Scientist: The target is a bacterial thioredoxin-dependent peroxiredoxin.

Target sequence: MMRVMKLFSAILPGLFSSCSAEQVFVHEPAPVISAVNQEGETVNFADVYAKGPTVVFFYPKANTPGCTAQACSLRDAFADLTKDKVQVLGVSMDTVAAQKKFKTQRQLPYDLIADTEGKVMEAFKVGKAMGGLLPMAQRQCFLIMEGHIVWHDDSASTARQAEDVKKVLAALKEKNPNE

Starting binder sequence: MDELIRERLRHPRPMTPEDAEAIARIIMRHYARTGEISPEAYELVARLSPEERAALYEAILRLHQ

The two are predicted to dock like this:
Amino acid sequence: MMRVMKLFSAILPGLFSSCSAEQVFVHEPAPVISAVNQEGETVNFADVYAKGPTVVFFYPKANTPGCTAQACSLRDAFADLTKDKVQVLGVSMDTVAAQKKFKTQRQLPYDLIADTEGKVMEAFKVGKAMGGLLPMAQRQCFLIMEGHIVWHDDSASTARQAEDVKKVLAALKEKNPNE
Amino acid sequence: MDELIRERLRHPRPMTPEDAEAIARIIMRHYARTGEISPEAYELVARLSPEERAALYEAILRLHQ
Repeated sequence: MMRVMKLFSAILPGLFSSCSAEQVFVHEPAPVISAVNQEGETVNFADVYAKGPTVVFFYPKANTPGCTAQACSLRDAFADLTKDKVQVLGVSMDTVAAQKKFKTQRQLPYDLIADTEGKVMEAFKVGKAMGGLLPMAQRQCFLIMEGHIVWHDDSASTARQAEDVKKVLAALKEKNPNE
Repeated sequence: MDELIRERLRHPRPMTPEDAEAIARIIMRHYARTGEISPEAYELVARLSPEERAALYEAILRLHQ
């Protein structure tokens, strides 16, 4: 005889939240950290967050096929993202010179962070690729809104990265339809 | 587990580009099948020189992408 107290499942909005869906949408303070970009200039992440919704995407190594596809996906959508004041930061353990070469060769319109010591990775709790065999970031993506991580993908897309980000932004807009 | 990695652990020698490619294919095949990196692969990487390690990482990245 099952107790009807399982009508606490009457929290039906929570019932349609699958465990994976709940794990994807979060609300945690975003890391407040500074790091250098492809020009050797200091980027204060809090200042970037203040400009609007912020996509921070991590990739193993600049100018490799998957990382290029991911970065170019966001580049190709950048005009649409900018209409909503969306900021984009790419992060990897590549040097300043390697990040500048990547940005220039692929005409990326956003900053690439040279996280050579892995401090940005540590702040975002991003692990190293292939079980730590490679000293390179796992491919992950974060959306920050109002200083908080609101979405996190620990197995981020490559060519579809911008599509995924746009879907998340649309979903959040429906929940909070501000003009 | 491929015997090539175990043999190189028993008999260390300089790694040529062909060696790096062969070892990378073994690691990637195992990873694709199991989702894991073998203890022997971690040990091999730890013993490599910086130059040999870089060559292996480049080979792995070519295969992983």

Colleague: Every structure and every effect on binding here is a computed prediction, not a measurement.

Scientist: Would Y42L, in the binder's third helix, tighten or loosen the grip on the target?

Colleague: Neither, the prediction suggests. Tyr42 hydrogen-bonds to the backbone of the target's Gly131 and rests against its Leu133. Leucine cannot make that bond and only grazes Leu133, so the contacts don't explain the tie. The starting design remains the parent, the best so far.

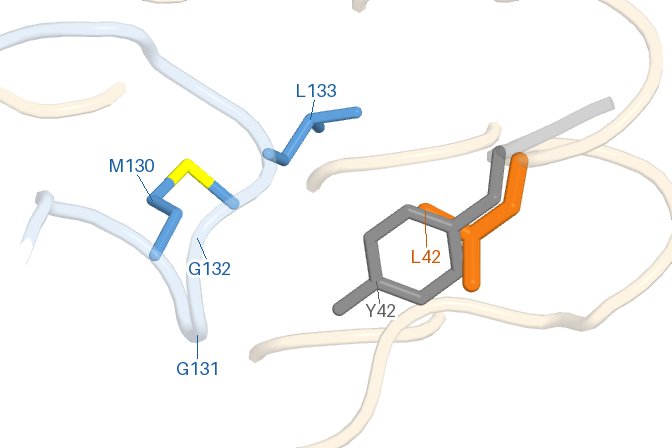
Y42L beside target Met130, Gly131, Gly132 and Leu133, with the old side chain gray, the new one orange and the target's residues blue. Throughout, dashed lines are the polar contacts of just the one model drawn; some don't hold up in repeat predictions, and the text doesn't count them.

Scientist: Would V45A, in the same helix, make the binder better?

Colleague: Probably not; it looks worse. Val45 lies against the target's Leu133, and the alanine variant has no reliable pose. I infer that a lone methyl group covers too little of that hydrophobic side chain. Valine stays.

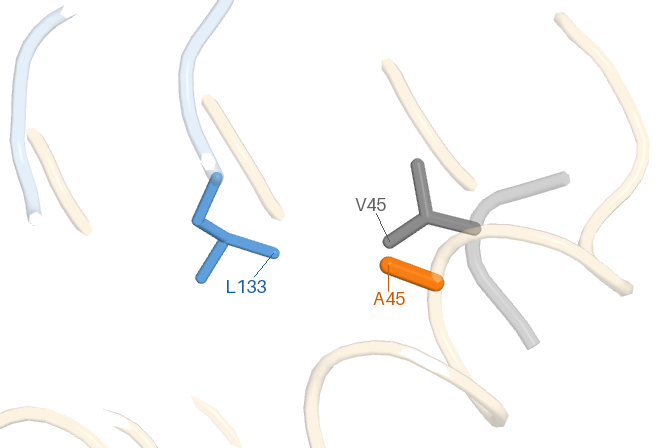
V45A with target Leu133.

Scientist: What happens to affinity with Q65P, at the binder's C-terminus?

Colleague: Predicted affinity rises. Gln65 touches the target's own Pro65, whereas the new proline holds no consistent contact. Meanwhile the binder's Tyr57, in the fourth helix, picks up target Met136. Proline restricts the backbone and may help settle this end of the binder, though that is an inference. This variant becomes the parent.

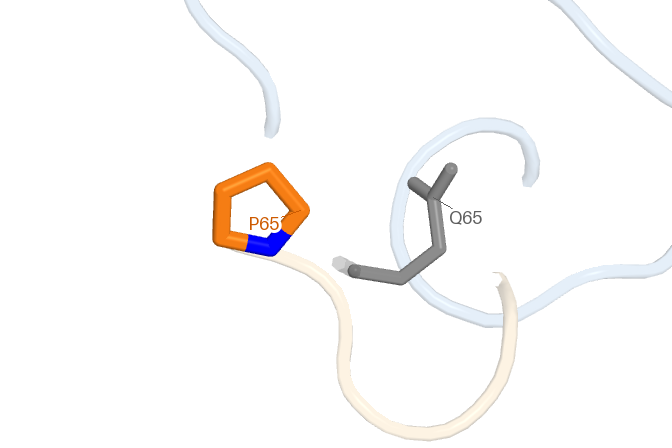
Q65P, with the old binder laid onto the new pose and no target residue near enough to draw.

Scientist: Would the L61V variant be preferred over that parent?

Colleague: No, the parent is predicted to bind better. Leu61, in the fourth helix, fits against the target's Lys61, Leu134 and Met136. Valine keeps Met136 and finds Thr64 but gives up the others, and the binder's Tyr57 loses a hydrogen bond to the backbone of target Leu133. A shorter side chain that branches near the backbone seems a poorer fit, so leucine stays.

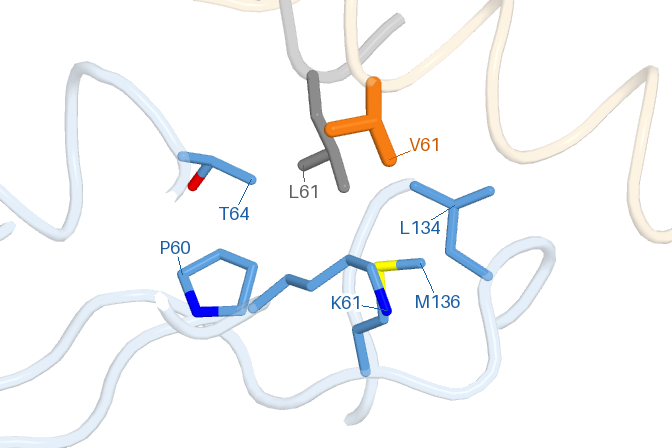
L61V among target Pro60, Lys61, Thr64, Leu134 and Met136.

Scientist: Relative to the parent, is L61D a tighter or a looser binder?

Colleague: Far looser, by prediction, with no dependable pose left to inspect. The target's Lys61 might look like a partner for aspartate, but leucine also lies against Leu134 and Met136. Stripping water from a carboxylate in such greasy surroundings is costly, which plausibly explains the drop.

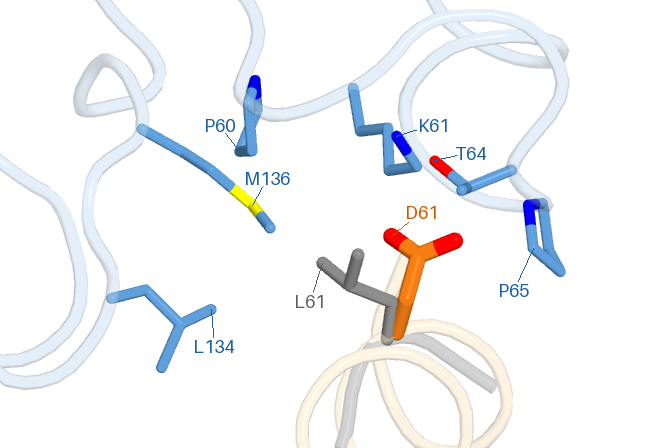
L61D laid onto the earlier design's pose, with target Pro60, Lys61, Thr64, Pro65, Leu134 and Met136.

Scientist: Would I37F, in the loop before the binder's third helix, tighten or loosen the grip?

Colleague: It is predicted to loosen it greatly. Ile37 nestles against the target's Met130 and Leu133, and with phenylalanine the binder cannot be placed with confidence. The ring is hydrophobic too, so the likely trouble is its bulk and rigidity. The parent is unchanged.

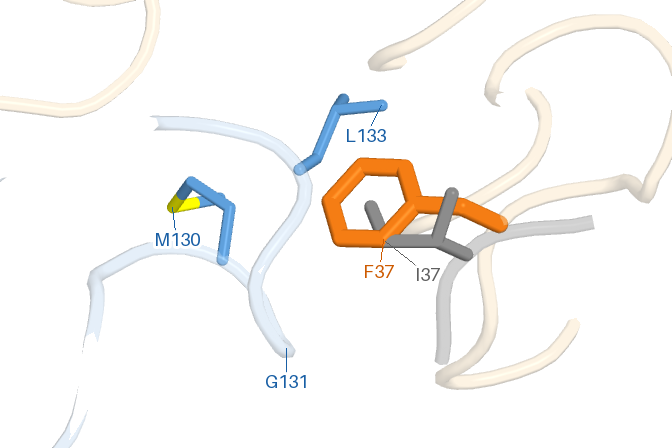
I37F with target Met130, Gly131 and Leu133.

Scientist: Would L61I make the binder better?

Colleague: Probably not; it comes out worse. Isoleucine retains the target's Lys61 and Met136 but trades Leu134 for Thr64, and the binder's Tyr57 slips off Met136. Leucine and isoleucine are isomers, so this points to shape: like valine, isoleucine branches at the beta carbon. Leucine stays.

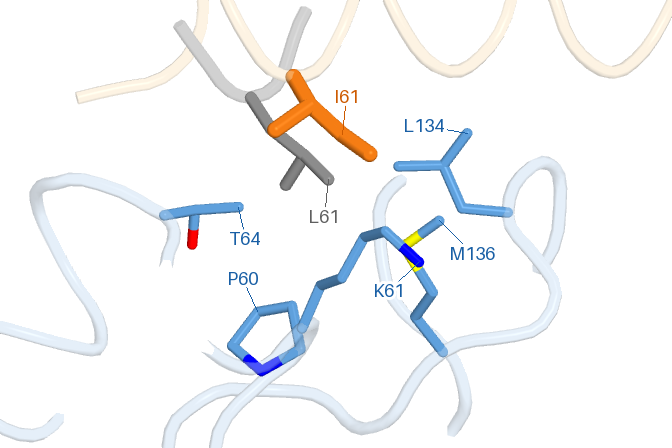
L61I among target Pro60, Lys61, Thr64, Leu134 and Met136.

Scientist: What happens to affinity when R62Q goes into the fourth helix?

Colleague: It rises in the prediction. Arg62 has no lasting contact with the target, while glutamine settles against target Pro65, and the binder's Ile60 gains target Met130. A shorter, neutral side chain may lie more comfortably on a proline ring than a long, charged one. The new parent carries Q65P+R62Q.

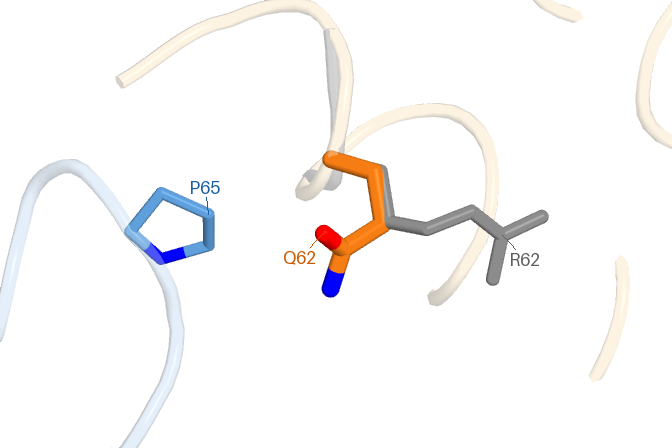
R62Q with target Pro65.

Scientist: Would I60F, in that same helix, be preferred over the parent?

Colleague: No, the parent is expected to bind far better. Ile60 touches the target's Met130 and Leu134, and phenylalanine keeps those and adds Leu133. But further along the binder, Leu61 leaves target Leu134, Gln62 leaves target Pro65, and the terminal proline loses a backbone hydrogen bond to target Arg139. The ring seems to make room for itself by displacing the end of the helix, so a local gain comes at a wider cost.

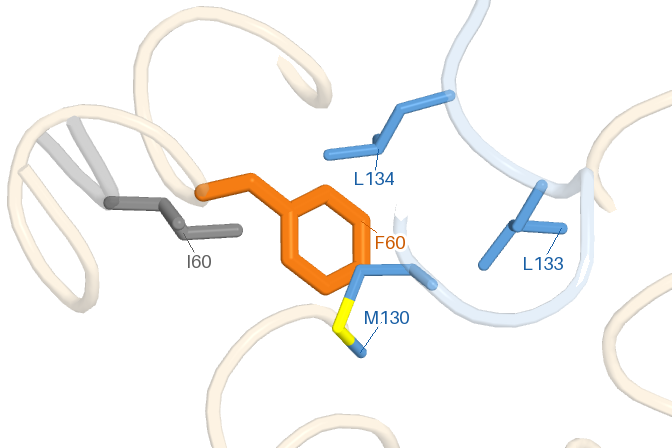
I60F with target Met130, Leu133 and Leu134.

Scientist: With Gln62 now in the parent, is L61I tighter or looser?

Colleague: Looser, as modelled. In this parent Leu61 reaches the target's Lys61, Thr64, Leu134 and Met136. Isoleucine misses Leu134, while the binder's Tyr57 and Gln62 come away from target Met136 and Pro65, respectively. The preference for leucine holds in both backgrounds.

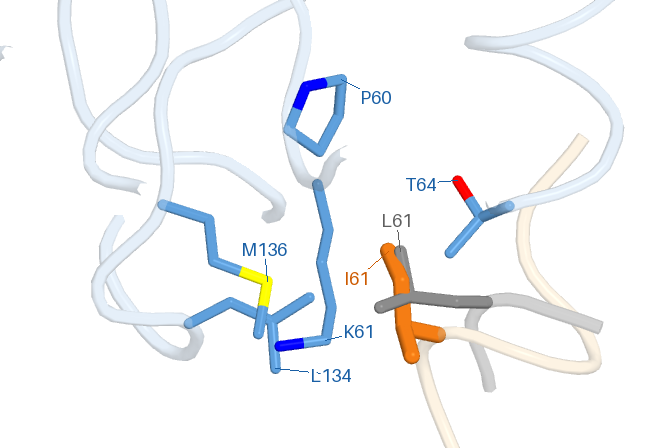
L61I in the Gln62 background, among target Pro60, Lys61, Thr64, Leu134 and Met136.

Scientist: Would Y42N tighten or loosen the grip?

Colleague: Loosen it, according to the prediction. Asparagine can form hydrogen bonds, but it doesn't reproduce tyrosine's bond to the backbone of target Gly131, and it only brushes Leu133. It may be too short and polar for this spot. Still, leucine gave up the same contacts without penalty in the starting design, so their loss is at most a partial explanation. Tyrosine stays.

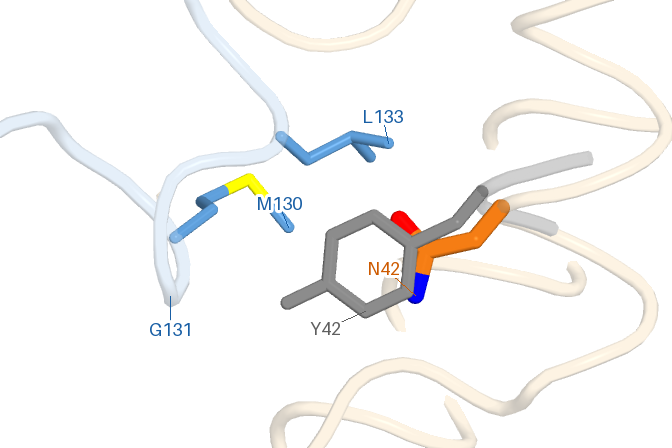
Y42N with target Met130, Gly131 and Leu133.

Scientist: Would Y42M make the binder better?

Colleague: Probably not; it looks far worse. Methionine keeps tyrosine's contact with the target's Leu133 but lacks the bond to Gly131. The contacts don't explain why it fares worse than leucine or asparagine, which hardly reach Leu133. Touching that residue is evidently not enough, and the mutation is dropped.

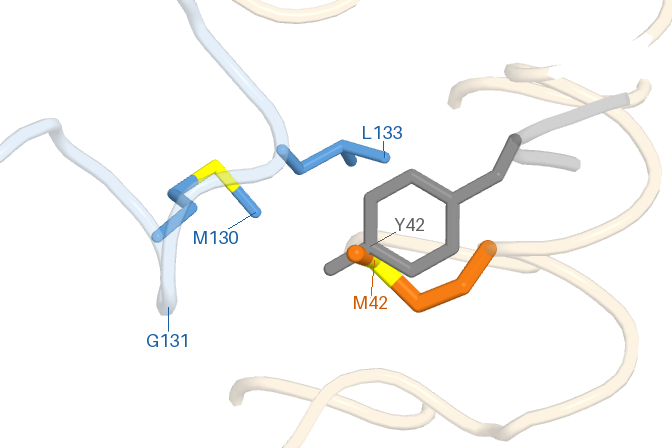
Y42M with target Met130, Gly131 and Leu133.

Scientist: What does Y42S do to affinity?

Colleague: Computed affinity falls. Serine has a hydroxyl, as tyrosine does, but holds it much closer to the backbone. The bond to target Gly131 disappears, little contact with Leu133 remains, and the binder's Ile60 loses target Met130. This parent may benefit from having ring and hydroxyl together, though leucine has not been tried in this background. Tyr42 stays.

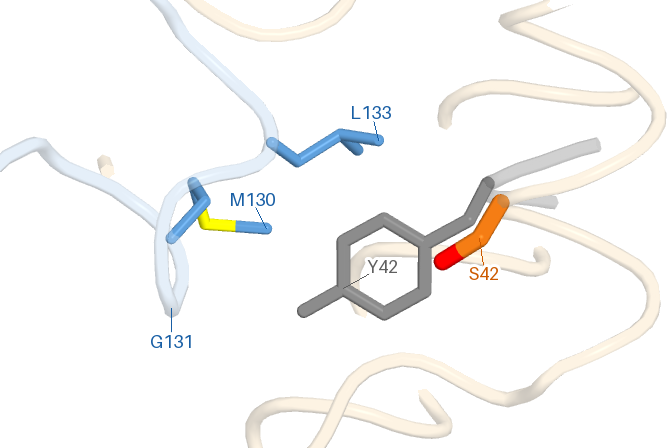
Y42S with target Met130, Gly131 and Leu133.

Scientist: Would the L61Y variant be preferred over the parent?

Colleague: No, the prediction favors the parent. Tyrosine keeps the target's Lys61, Leu134 and Met136 but not Thr64. The binder's His64 gains target Pro60, yet its Tyr57 loses target Met136 and its Gln62 loses target Pro65. So holding on to Leu134 does not rescue a substitution here. My reading is that leucine's overall size and shape suit both the site and its neighbors on the helix.

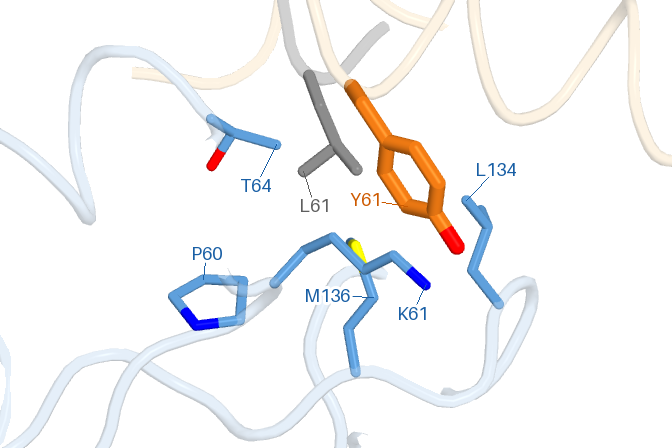
L61Y among target Pro60, Lys61, Thr64, Leu134 and Met136.

Scientist: Is I60W a tighter or a looser binder than the parent?

Colleague: Much looser, as predicted. Where isoleucine sits against the target's Met130 and Leu134, tryptophan yields no trustworthy pose. Together with phenylalanine, this suggests too little room for an aromatic ring. Isoleucine stays.

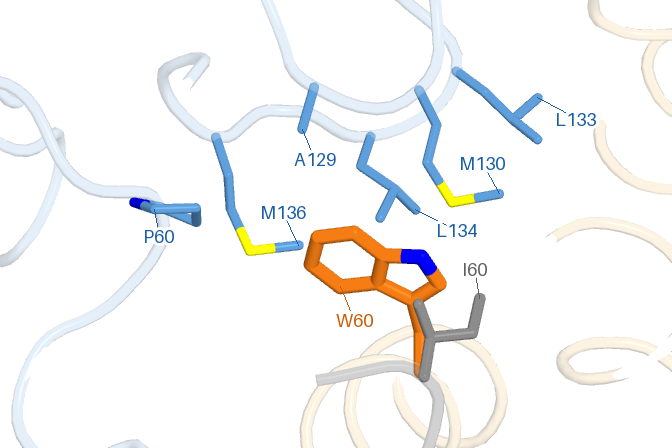
I60W with target Pro60, Ala129, Met130, Leu133, Leu134 and Met136.

Scientist: Would H64Y, in the binder's tail, tighten or loosen the grip?

Colleague: Tighten it, the prediction says. His64 makes no stable contact in the parent, whereas tyrosine lies against the target's Pro60 and Met130. Aromatic rings pair well with proline and methionine, and the tail probably has space that position 60 lacks. That appears to outweigh the binder's Leu61 losing target Leu134. The parent now carries Q65P+R62Q+H64Y.

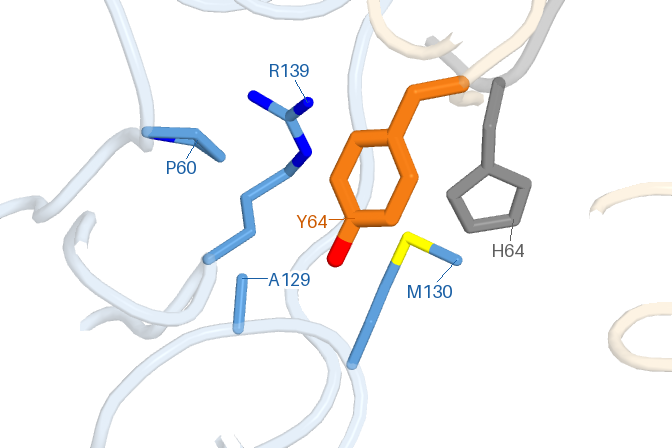
H64Y with target Pro60, Ala129, Met130 and Arg139.

Scientist: Would I37V make the binder better?

Colleague: Probably, yes. Valine touches the target's Met130 and Leu133 just as isoleucine does. Elsewhere, the binder's Tyr57 loses its hydrogen bond to the Leu133 backbone and its Ile60 loses Met130, so the contacts don't account for the gain. Given the phenylalanine result, a tight space that favors a smaller side chain is a reasonable guess. The mutation is kept.

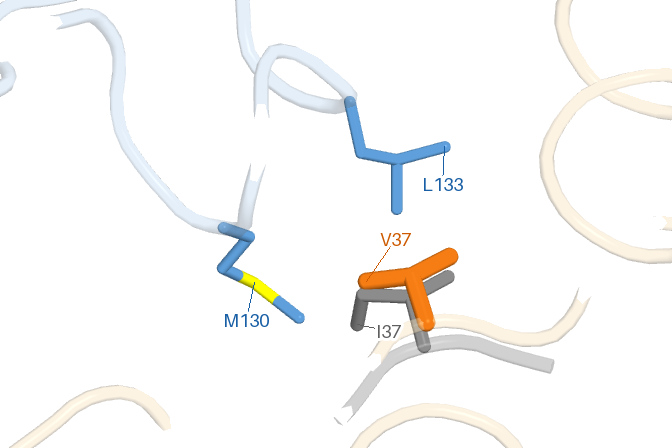
I37V with target Met130 and Leu133.

Scientist: Which design is best overall?

Colleague: The one with I37V+R62Q+H64Y+Q65P. It is predicted to bind far better than the starting design, and its interface is modelled with confidence.

Final binder sequence: MDELIRERLRHPRPMTPEDAEAIARIIMRHYARTGEVSPEAYELVARLSPEERAALYEAILQLYP

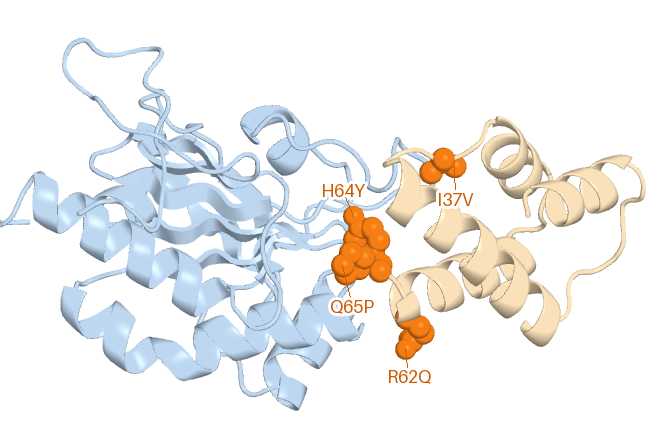
The whole final complex, with the target pale blue, the binder pale orange and the side chains that differ from the start as orange spheres.

Scientist: So what does this target want from a binder?

Colleague: The predictions favor a close hydrophobic fit around the target's loop from Met130 to Met136. The binder's Met28, Tyr31 and Val37 meet Met130, while its Ile27, Val37, Tyr42 and Val45 surround Leu133. Tyr42 also hydrogen-bonds to the backbone of target Met130 and Gly131. From the fourth helix, Tyr57 covers target Leu134, Pro135 and Met136, Ile60 meets Leu134, and Leu61 reaches Lys61, Thr64 and Met136. Binder positions 27, 28, 31 and 57 are never varied, so their preferences are untested.

They also favor compact, branched side chains at binder positions 37, 45 and 60, leucine specifically at 61, and tyrosine at 42, where only leucine matched it, in the starting design. Near the C-terminus they favor neutral glutamine at 62 against target Pro65, tyrosine at 64 against target Pro60 and Met130, and proline at 65, whose backbone bonds to target Arg139.

They disfavor aromatic rings at 37, 60 and 61, charge or beta-branching at 61, alanine at 45, and methionine or small polar residues at 42. Judge each mutation by the whole interface, because a side chain that touches more of the target can still cost its neighbors their fit.